# Nanobody edits against the mRNA interferase toxin RelE

A tyrosine in a loop of RelE, just after an arginine and a glutamate, marks the site considered here, which also takes in several strands and a second loop rich in charged residues. RelE is a bacterial toxin that cleaves mRNA, and the binder is a nanobody of 116 residues.

Target sequence: MMIFKLVFTKASNKEWRKLGYGIRQQLDKKLQQRLQNPRVPKDKLREYKNLYKIKLKKSGYRLIYEVKDQEIIILVLTIAKRENNQVYRNIH

Starting nanobody: QLQLVESGGGLVQAGGSMRLSCAASGTISNAVVGWHRQAPGKQRELVAKILADVTAYDDSVKGRFTISRDNTKNTVYLQMNSLKVEDTAVYYCAADPWGDDEYDYWGQGTQVTVSS

The predicted pose of the binder on its target:
């Protein structure tokens, strides 16, 4: 069984370090599960071959990562908090 | 509230090049940013999108268009080369902060006209 390694970009590392302790622990737990099975179909970003997301439903945090098969890594690209129920539509 | 403003559109001859800019009023590094276009009488369509350094393109523009970003300027670019008359449209910049293909923020658009 292939186990992927967890890697952060400079930007995502900064975002990771700014997280509260509890949020970081929740995301880390989910990331550790993904290292054993990184491709979760329901969490794939549409039209990207290798991008997946992890959502923390209660807190509204979302993490997006890239699966890099040749390097056998999960690369964390961004971590963000969703704005609560605000729809910022400024067209039409 | 995040605001997006497109610039760089205009008139260009077929075979020519043009670069569009999308300036954001705040940080967009965490969002998927997409260029969309709408030709007269047609539905708006995604042309290209970027998250971090990962890009995706519609098949009709692959090899001709390049999306990029400069996070220090909160700006996303669309470099359009080998332009065709079929590329004529209003081009919109849009942001999808959640990554669910729901673009919550849109610019007002910039006209690109490709003449033969």
């Amino acid at each position: 069984m292939m186990i992927f390694k967890l890697v952060f970009t400079k930007a995502s590392n900064k975002e990771w370090r700014k997280l509260g302790y509890g949020i970081r622990q929740q995301l880390d737990k989910k990331l550790q599960q993904r290292l054993q099975n990184p491709r979760v179909p329901k969490d794939k970003l549409r039209e990207y071959k290798n991008l997946y997301k992890i959502k923390l439903k209660k807190s509204g945090y979302r993490l997006i990562y890239e699966v890099k098969d040749q390097e056998i890594i999960i690369l964390v690209l961004t971590i963000a908090k969703r704005e609560n129920n605000q729809v910022y539509r400024n067209i039409h | 509230q995040l605001q997006l403003v497109e610039s760089g559109g205009g008139l260009v001859q077929a075979g020519g090049s043009m670069r569009l800019s999308c300036a954001a009023s705040g940080t967009i590094s965490n969002a998927v940013v997409g260029w969309h276009r709408q030709a007269p009488g047609k539905q708006r369509e995604l042309v290209a999108k970027i998250l971090a350094d990962v890009t995706a393109y519609d098949d009709s523009v692959k090899g001709r268009f390049t999306i990029s970003r400069d996070n220090t300027k909160n700006t996303v670019y669309l470099q359009m080369n080998s332009l065709k008359v079929e590329d004529t449209a209003v081009y919109y910049c849009a942001a999808d902060p959640w990554g669910d293909d729901e673009y919550d923020y849109w610019g007002q658009g910039t006209q690109v006209t490709v003449s033969s």

Every structure and every effect on binding described here comes from computation, with nothing measured. Residues are numbered sequentially along each chain, not by an antibody scheme. The starting nanobody has no reliable placement on RelE and serves as the current lead until a mutant improves on it.

## Val54 to Ile and Trp98 to Phe

Changing the nanobody's Val54 to Ile in CDR2 and Trp98 to Phe in CDR3 has a neutral predicted effect. Neither the mutant nor the starting design settles convincingly on the target, so there are no contacts to compare. Neither edit is kept.

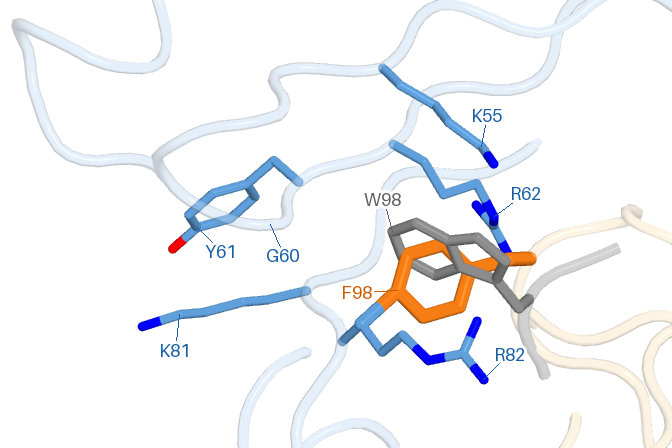
Trp98 to Phe, with the old side chain in gray, the new one in orange, and target residues including Lys55, Arg62 and Arg82 in blue. Throughout, dashed lines are the polar contacts of just the one model drawn; a bond that most other predictions lack is treated as absent in the text.

## Trp98 to Phe

With Trp98 to Phe alone, the predicted effect is again neutral. A smaller aromatic ring at this CDR3 position leaves the placement uncertain, and the starting design remains the current lead.

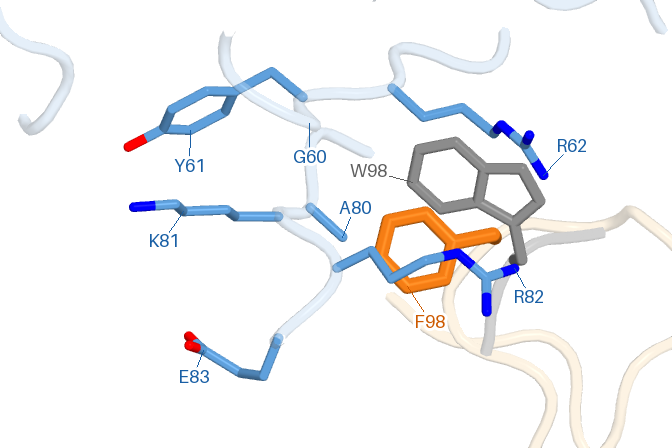
Trp98 to Phe, drawn with target residues including Tyr61, Arg62 and Arg82.

## Pro97 to Leu and Trp98 to Met

Pro97 to Leu and Trp98 to Met, neighbors in CDR3, together have a positive predicted effect. A credible complex now appears, in which the backbone of Leu97 hydrogen-bonds to target Arg62 and Met98 rests against target Arg62 and Arg82.

Replacing proline frees the backbone and restores an amide hydrogen, while flexible methionine can follow the long stems of arginines. Either feature could help, and this mutant does not separate them. Both edits are carried forward.

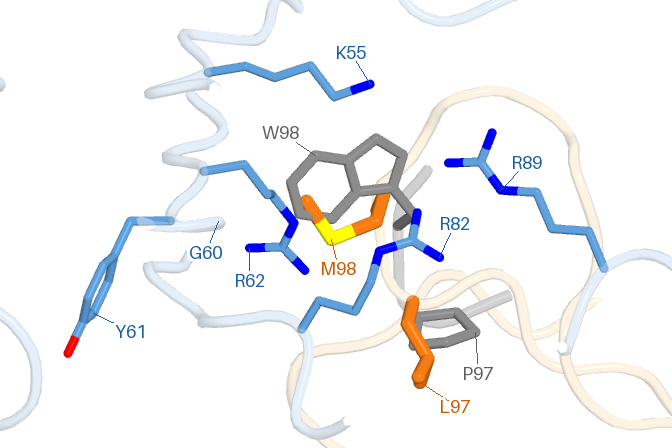
Pro97 to Leu and Trp98 to Met, with target residues including Lys55, Arg62 and Arg82.

## Lys49 to Tyr and Tyr103 to Ser

The predicted effect of Lys49 to Tyr in CDR2 with Tyr103 to Ser in CDR3 is negative. In the current lead, Lys49 forms a salt bridge with target Glu47, hydrogen-bonds to the backbone of target Arg46, lies against target Glu47 and Tyr48, and makes a backbone hydrogen bond to that tyrosine.

The mutant sits differently, with Tyr49 only packing against target Tyr48 and Leu51. Nanobody position 103 has no lasting contact in either form, so the loss of the lysine's polar bonds is the likelier cause. The pair is dropped.

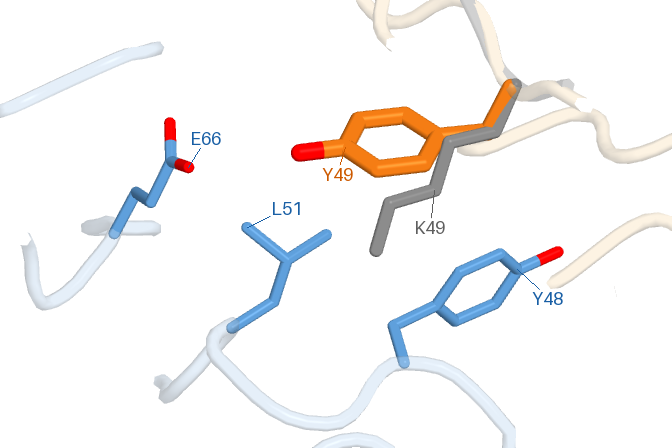
Lys49 to Tyr, with the old binder laid onto the new pose beside target Tyr48, Leu51 and Glu66.

## Asn30 to Leu and Thr55 to Asn

Asn30 to Leu in CDR1, paired with Thr55 to Asn in CDR2, gives a negative predicted effect. Leu30 keeps the backbone hydrogen bond to target Arg62 and the packing against target Ala80, and adds packing against target Thr78. Nanobody residue 55 only grazes target Tyr48 before and after. The contacts do not explain the decline, and the current lead stands.

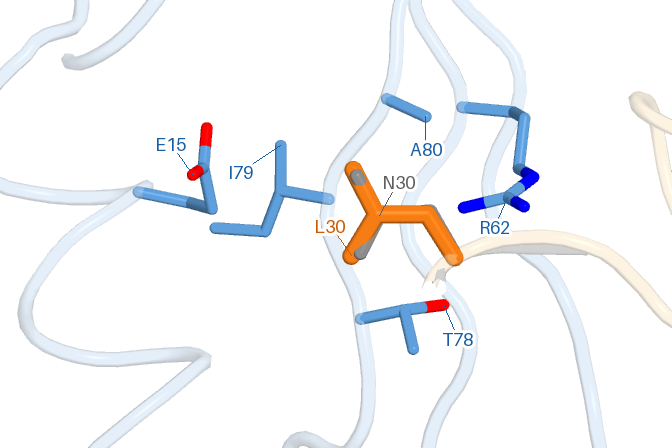
Asn30 to Leu, with target residues including Arg62, Thr78 and Ala80.

## Ala52 to Val and Glu102 to Ser

For Ala52 to Val in CDR2 and Glu102 to Ser in CDR3, the predicted effect is positive. Residue 52 just brushes target Leu77 in both forms, and residue 102 has no persistent partner on RelE in either. Direct contacts offer no explanation, though loop shape or the removal of a negative charge might matter. Both edits join the current lead.

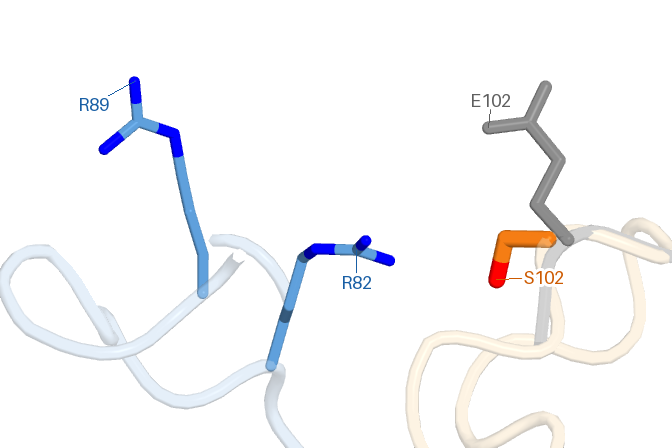
Glu102 to Ser, drawn with target Arg82 and Arg89.

## Asn30 to Phe and Asp104 to Ser

Combining Asn30 to Phe in CDR1 with Asp104 to Ser in CDR3 has a negative predicted effect. In the current lead, Asn30 now hydrogen-bonds to target Thr78. Phe30 exchanges that bond for packing against target Ala80, while keeping the backbone bond to target Arg62.

Ser104 skims target Val87, Tyr88 and Arg89, where the aspartate has no stable contact. Farther away, nanobody Lys49 loses its backbone hydrogen bond to target Tyr48. The lost bonds plausibly outweigh the new contacts, and neither edit is retained.

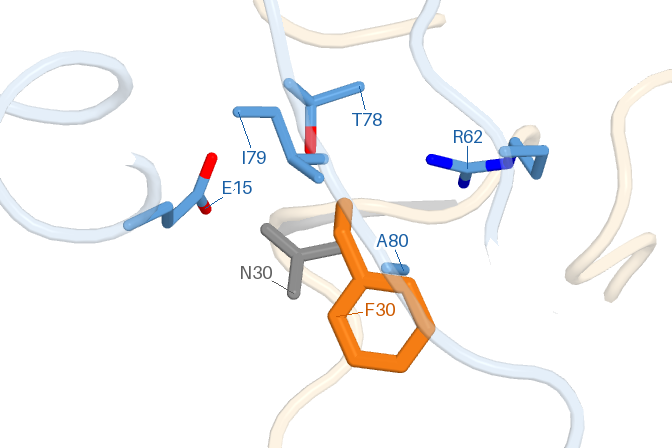
Asn30 to Phe, with target residues including Arg62, Thr78 and Ala80.

## Met98 to Ala

Met98 to Ala has a strongly negative predicted effect. The CDR3 methionine lies across target Lys55, Arg62 and Arg82, whereas alanine reaches only Arg82. This single edit shows that the side chain matters in the model, probably because it covers the hydrocarbon portions of those basic residues. Met98 stays.

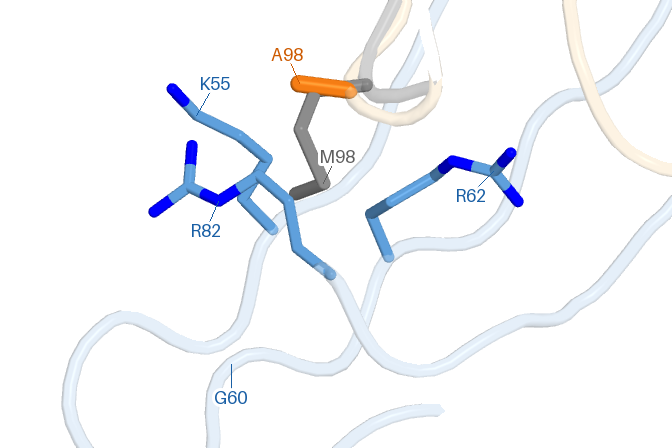
Met98 to Ala, with target Lys55, Gly60, Arg62 and Arg82.

## Gly99 to Trp

The predicted effect of Gly99 to Trp in CDR3 is strongly negative. Glycine makes glancing contact with target Leu45 and Lys53, and with tryptophan the nanobody can no longer be placed reliably. The ring may not fit, or the loop may need a backbone shape that glycine adopts easily. The edit is dropped.

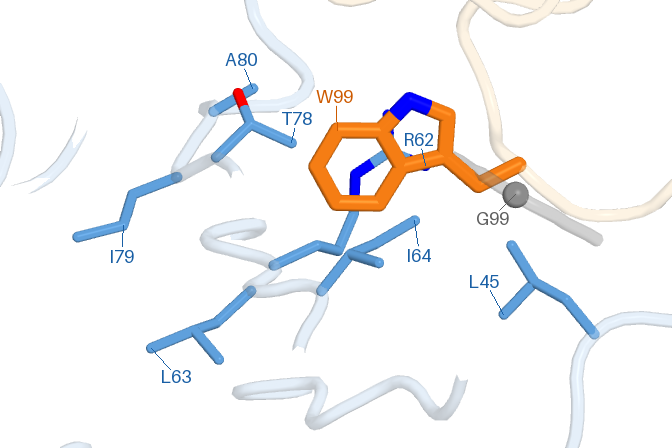
Gly99 to Trp, with target residues including Leu45, Arg62 and Ile64.

## Lys49 to His and Ile50 to Phe

Lys49 to His and Ile50 to Phe, both in CDR2, produce a large negative predicted effect. In the current lead, Lys49 engages the target loop from Arg46 to Tyr48, and Ile50 adds a backbone hydrogen bond to target Tyr48. The mutant has no dependable pose. Histidine is shorter than lysine and mostly uncharged, so it is probably a poor partner for target Glu47, but the bulkier Phe50 may share the blame. Neither is kept.

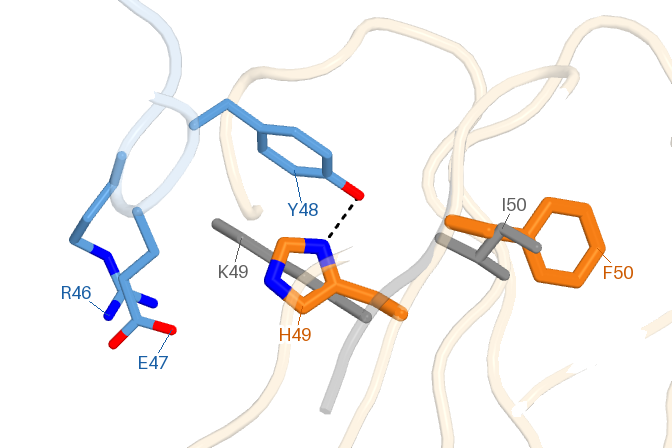
Lys49 to His and Ile50 to Phe, with target Arg46, Glu47 and Tyr48.

## Lys49 to Asp and Tyr105 to Leu

With Lys49 to Asp in CDR2 and Tyr105 to Leu in CDR3, the predicted effect is strongly negative. No trustworthy complex emerges. Aspartate would put a negative charge where lysine pairs with target Glu47, while Tyr105 has no regular target contact to lose. That points to the charge reversal without isolating it, and the current lead is unchanged.

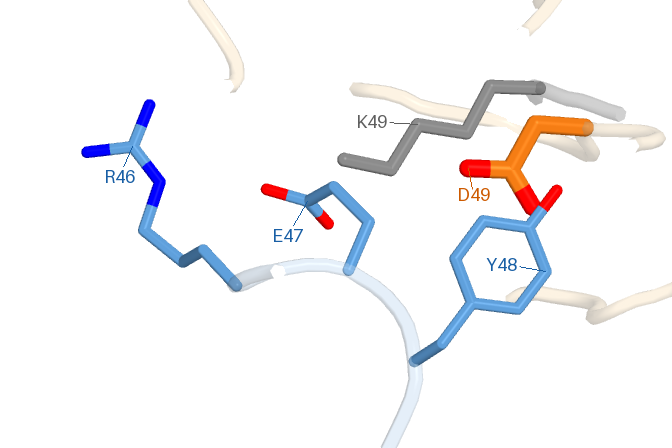
Lys49 to Asp, with target Arg46, Glu47 and Tyr48.

## Asp104 to Trp

Asp104 to Trp in CDR3 is essentially neutral in its predicted effect. The aspartate has no consistent contact, and tryptophan only brushes target Arg89. Elsewhere, nanobody Met98 gains a backbone hydrogen bond to target Arg62, and nanobody Asp101 is no longer close to the like charge of target Glu47. These shifts look favorable but yield no clear gain, so Asp104 remains.

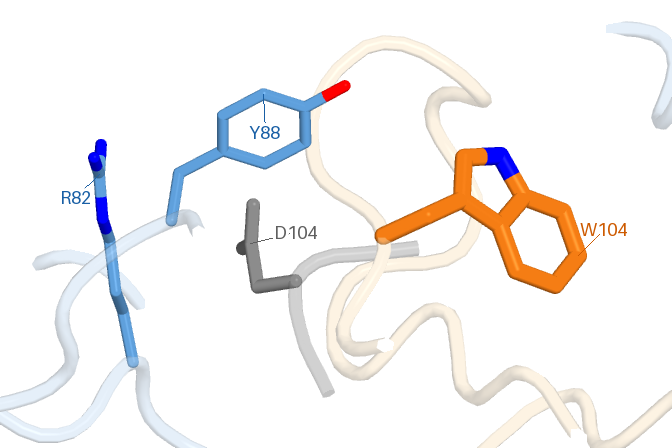
Asp104 to Trp, drawn with target Arg82 and Tyr88.

## Asn30 to Gly and Met98 to Trp

A large negative predicted effect follows from Asn30 to Gly in CDR1 with Met98 to Trp in CDR3. Gly30 keeps the backbone bond to target Arg62 but loses the hydrogen bond to target Thr78. Trp98 covers target Lys55, Arg62 and Arg82 as methionine does, and extends to target Gly60 and Tyr61.

Wider contact therefore need not mean a better design. The missing bond, a looser CDR1 or an awkward fit of the rigid ring could each contribute. Both edits are discarded.

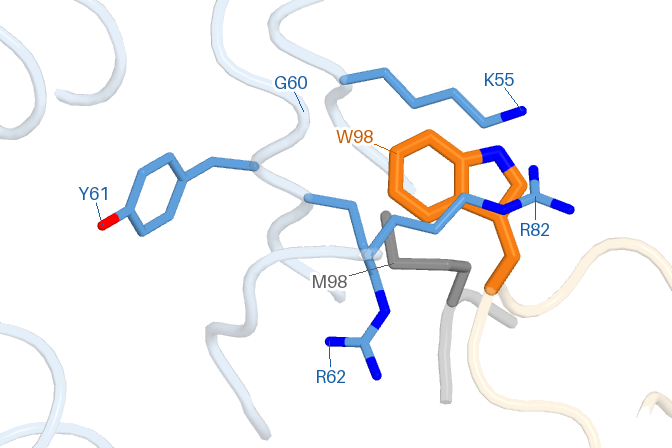
Met98 to Trp, with target Lys55, Gly60, Tyr61, Arg62 and Arg82.

## Ala31 to Phe

Ala31 to Phe in CDR1 has a strongly positive predicted effect. Alanine lightly touches target Arg62, and phenylalanine has no sustained target contact, so the contacts do not account for the gain. One possibility is that the ring packs within the nanobody and steadies its binding loops. This mutant becomes the current lead.

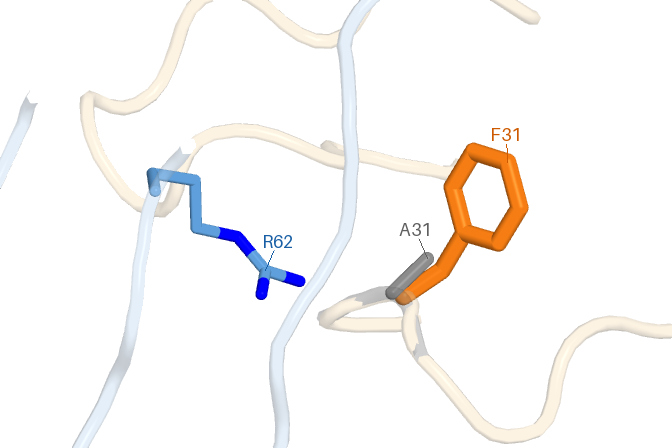
Ala31 to Phe, drawn with target Arg62.

## Leu51 to Asp

Changing the nanobody's Leu51 to Asp in CDR2 gives a strongly negative predicted effect. Leucine nestles against target Ile64 and Thr78 and makes a backbone hydrogen bond to target Tyr48. With aspartate, the placement becomes uncertain. Burying a charge against this largely nonpolar patch is probably costly, and the leucine is retained.

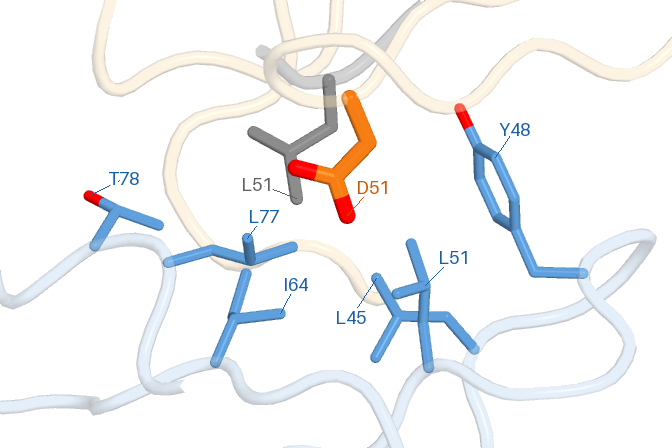
Leu51 to Asp, with the mutant laid onto the earlier design's pose and target residues including Tyr48, Ile64 and Thr78.

## Met98 to Phe and Asp101 to Pro

For Met98 to Phe and Asp101 to Pro, both in CDR3, the predicted effect is strongly negative. In the current lead, Met98 rests on target Arg62 and Arg82, and Asp101 forms a salt bridge with target Arg46 despite lying near target Glu47. The mutant lacks a credible pose. Proline removes the charge and restricts the loop, while phenylalanine is less adaptable than methionine, so either could be responsible. The pair is dropped.

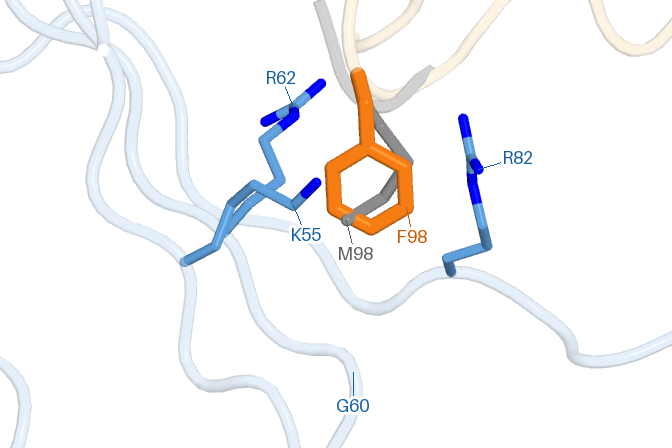
Met98 to Phe, with target Lys55, Gly60, Arg62 and Arg82.

## Thr55 to Trp and Tyr105 to Met

Thr55 to Trp in CDR2 and Tyr105 to Met in CDR3 have a negative predicted effect. Despite its size, Trp55 only grazes target Tyr48, as threonine does. Met105 loses the tyrosine's faint contact with target Glu83. Such small differences explain little, and the current lead stands.

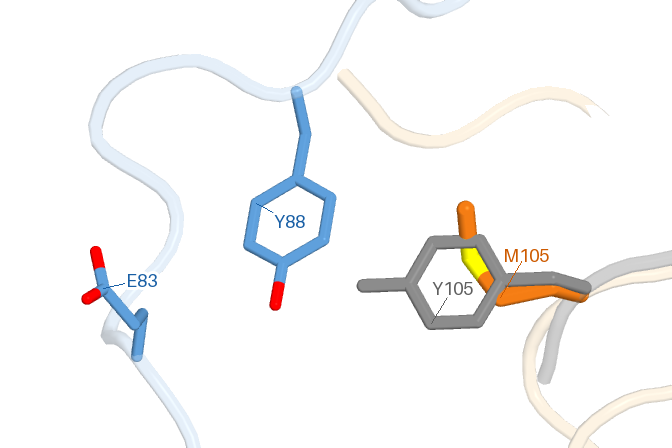
Tyr105 to Met, drawn with target Glu83 and Tyr88.

## Val54 to Asn and Tyr105 to Val

The predicted effect of Val54 to Asn in CDR2 with Tyr105 to Val in CDR3 is negative. Asn54 preserves the backbone bond to target Tyr48 and the packing against target Tyr48 and Leu51, and adds a hydrogen bond to target Glu66. Val105 gives up the light contact with target Glu83.

Elsewhere, the nanobody's framework Leu46 stops packing against target Glu47, and nanobody Leu51 loses its backbone bond to target Tyr48. The new hydrogen bond may come at the cost of the surrounding fit, although the edits are not separated. Neither is kept.

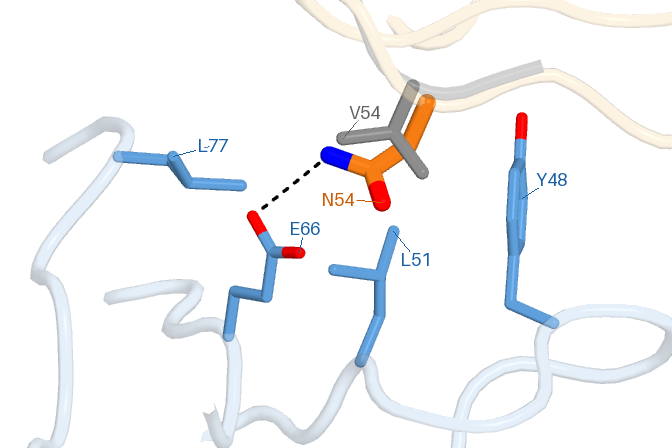
Val54 to Asn, with target Tyr48, Leu51, Glu66 and Leu77.

## The resulting design and what RelE asks of a binder

The best design overall carries Ala31 to Phe, Ala52 to Val, Pro97 to Leu, Trp98 to Met and Glu102 to Ser. Their combined predicted effect relative to the start is strongly positive, and the interface is modelled with confidence.

Final nanobody: QLQLVESGGGLVQAGGSMRLSCAASGTISNFVVGWHRQAPGKQRELVAKILVDVTAYDDSVKGRFTISRDNTKNTVYLQMNSLKVEDTAVYYCAADLMGDDSYDYWGQGTQVTVSS

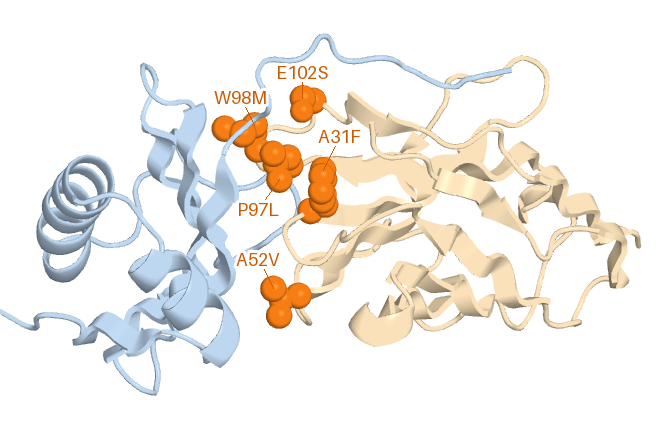
The whole final complex, with the target in pale blue, the binder in pale orange and the side chains that differ from the start as orange spheres.

The predictions favor a binder whose CDR2 holds the target's Tyr48 loop, with backbone hydrogen bonds from nanobody residues 49, 50, 51 and 54. They favor lysine at position 49 to pair with target Glu47, and a nonpolar leucine at position 51 against target Ile64 and Thr78. Nanobody Leu46, Val54 and Ala56 complete the packing around the loop.

Around target Arg62, the preferred arrangement has backbone bonds from nanobody Asn30 and Leu97, a polar side chain at position 30 for target Thr78, and a long, flexible methionine at position 98 across target Arg62 and Arg82. Nanobody Asp100 and Asp101 pair with target Lys55 and Arg46 respectively, and framework Gln1 rests on target Tyr88. Phenylalanine is strongly favored over alanine at nanobody position 31, apparently for indirect reasons.

Among single edits to the nanobody, the predictions argue against aspartate at 51, alanine at 98 and tryptophan in place of Gly99. With less certainty, because the evidence comes from paired edits, they also discourage replacing Lys49 or Asn30, or exchanging Met98 for an aromatic residue.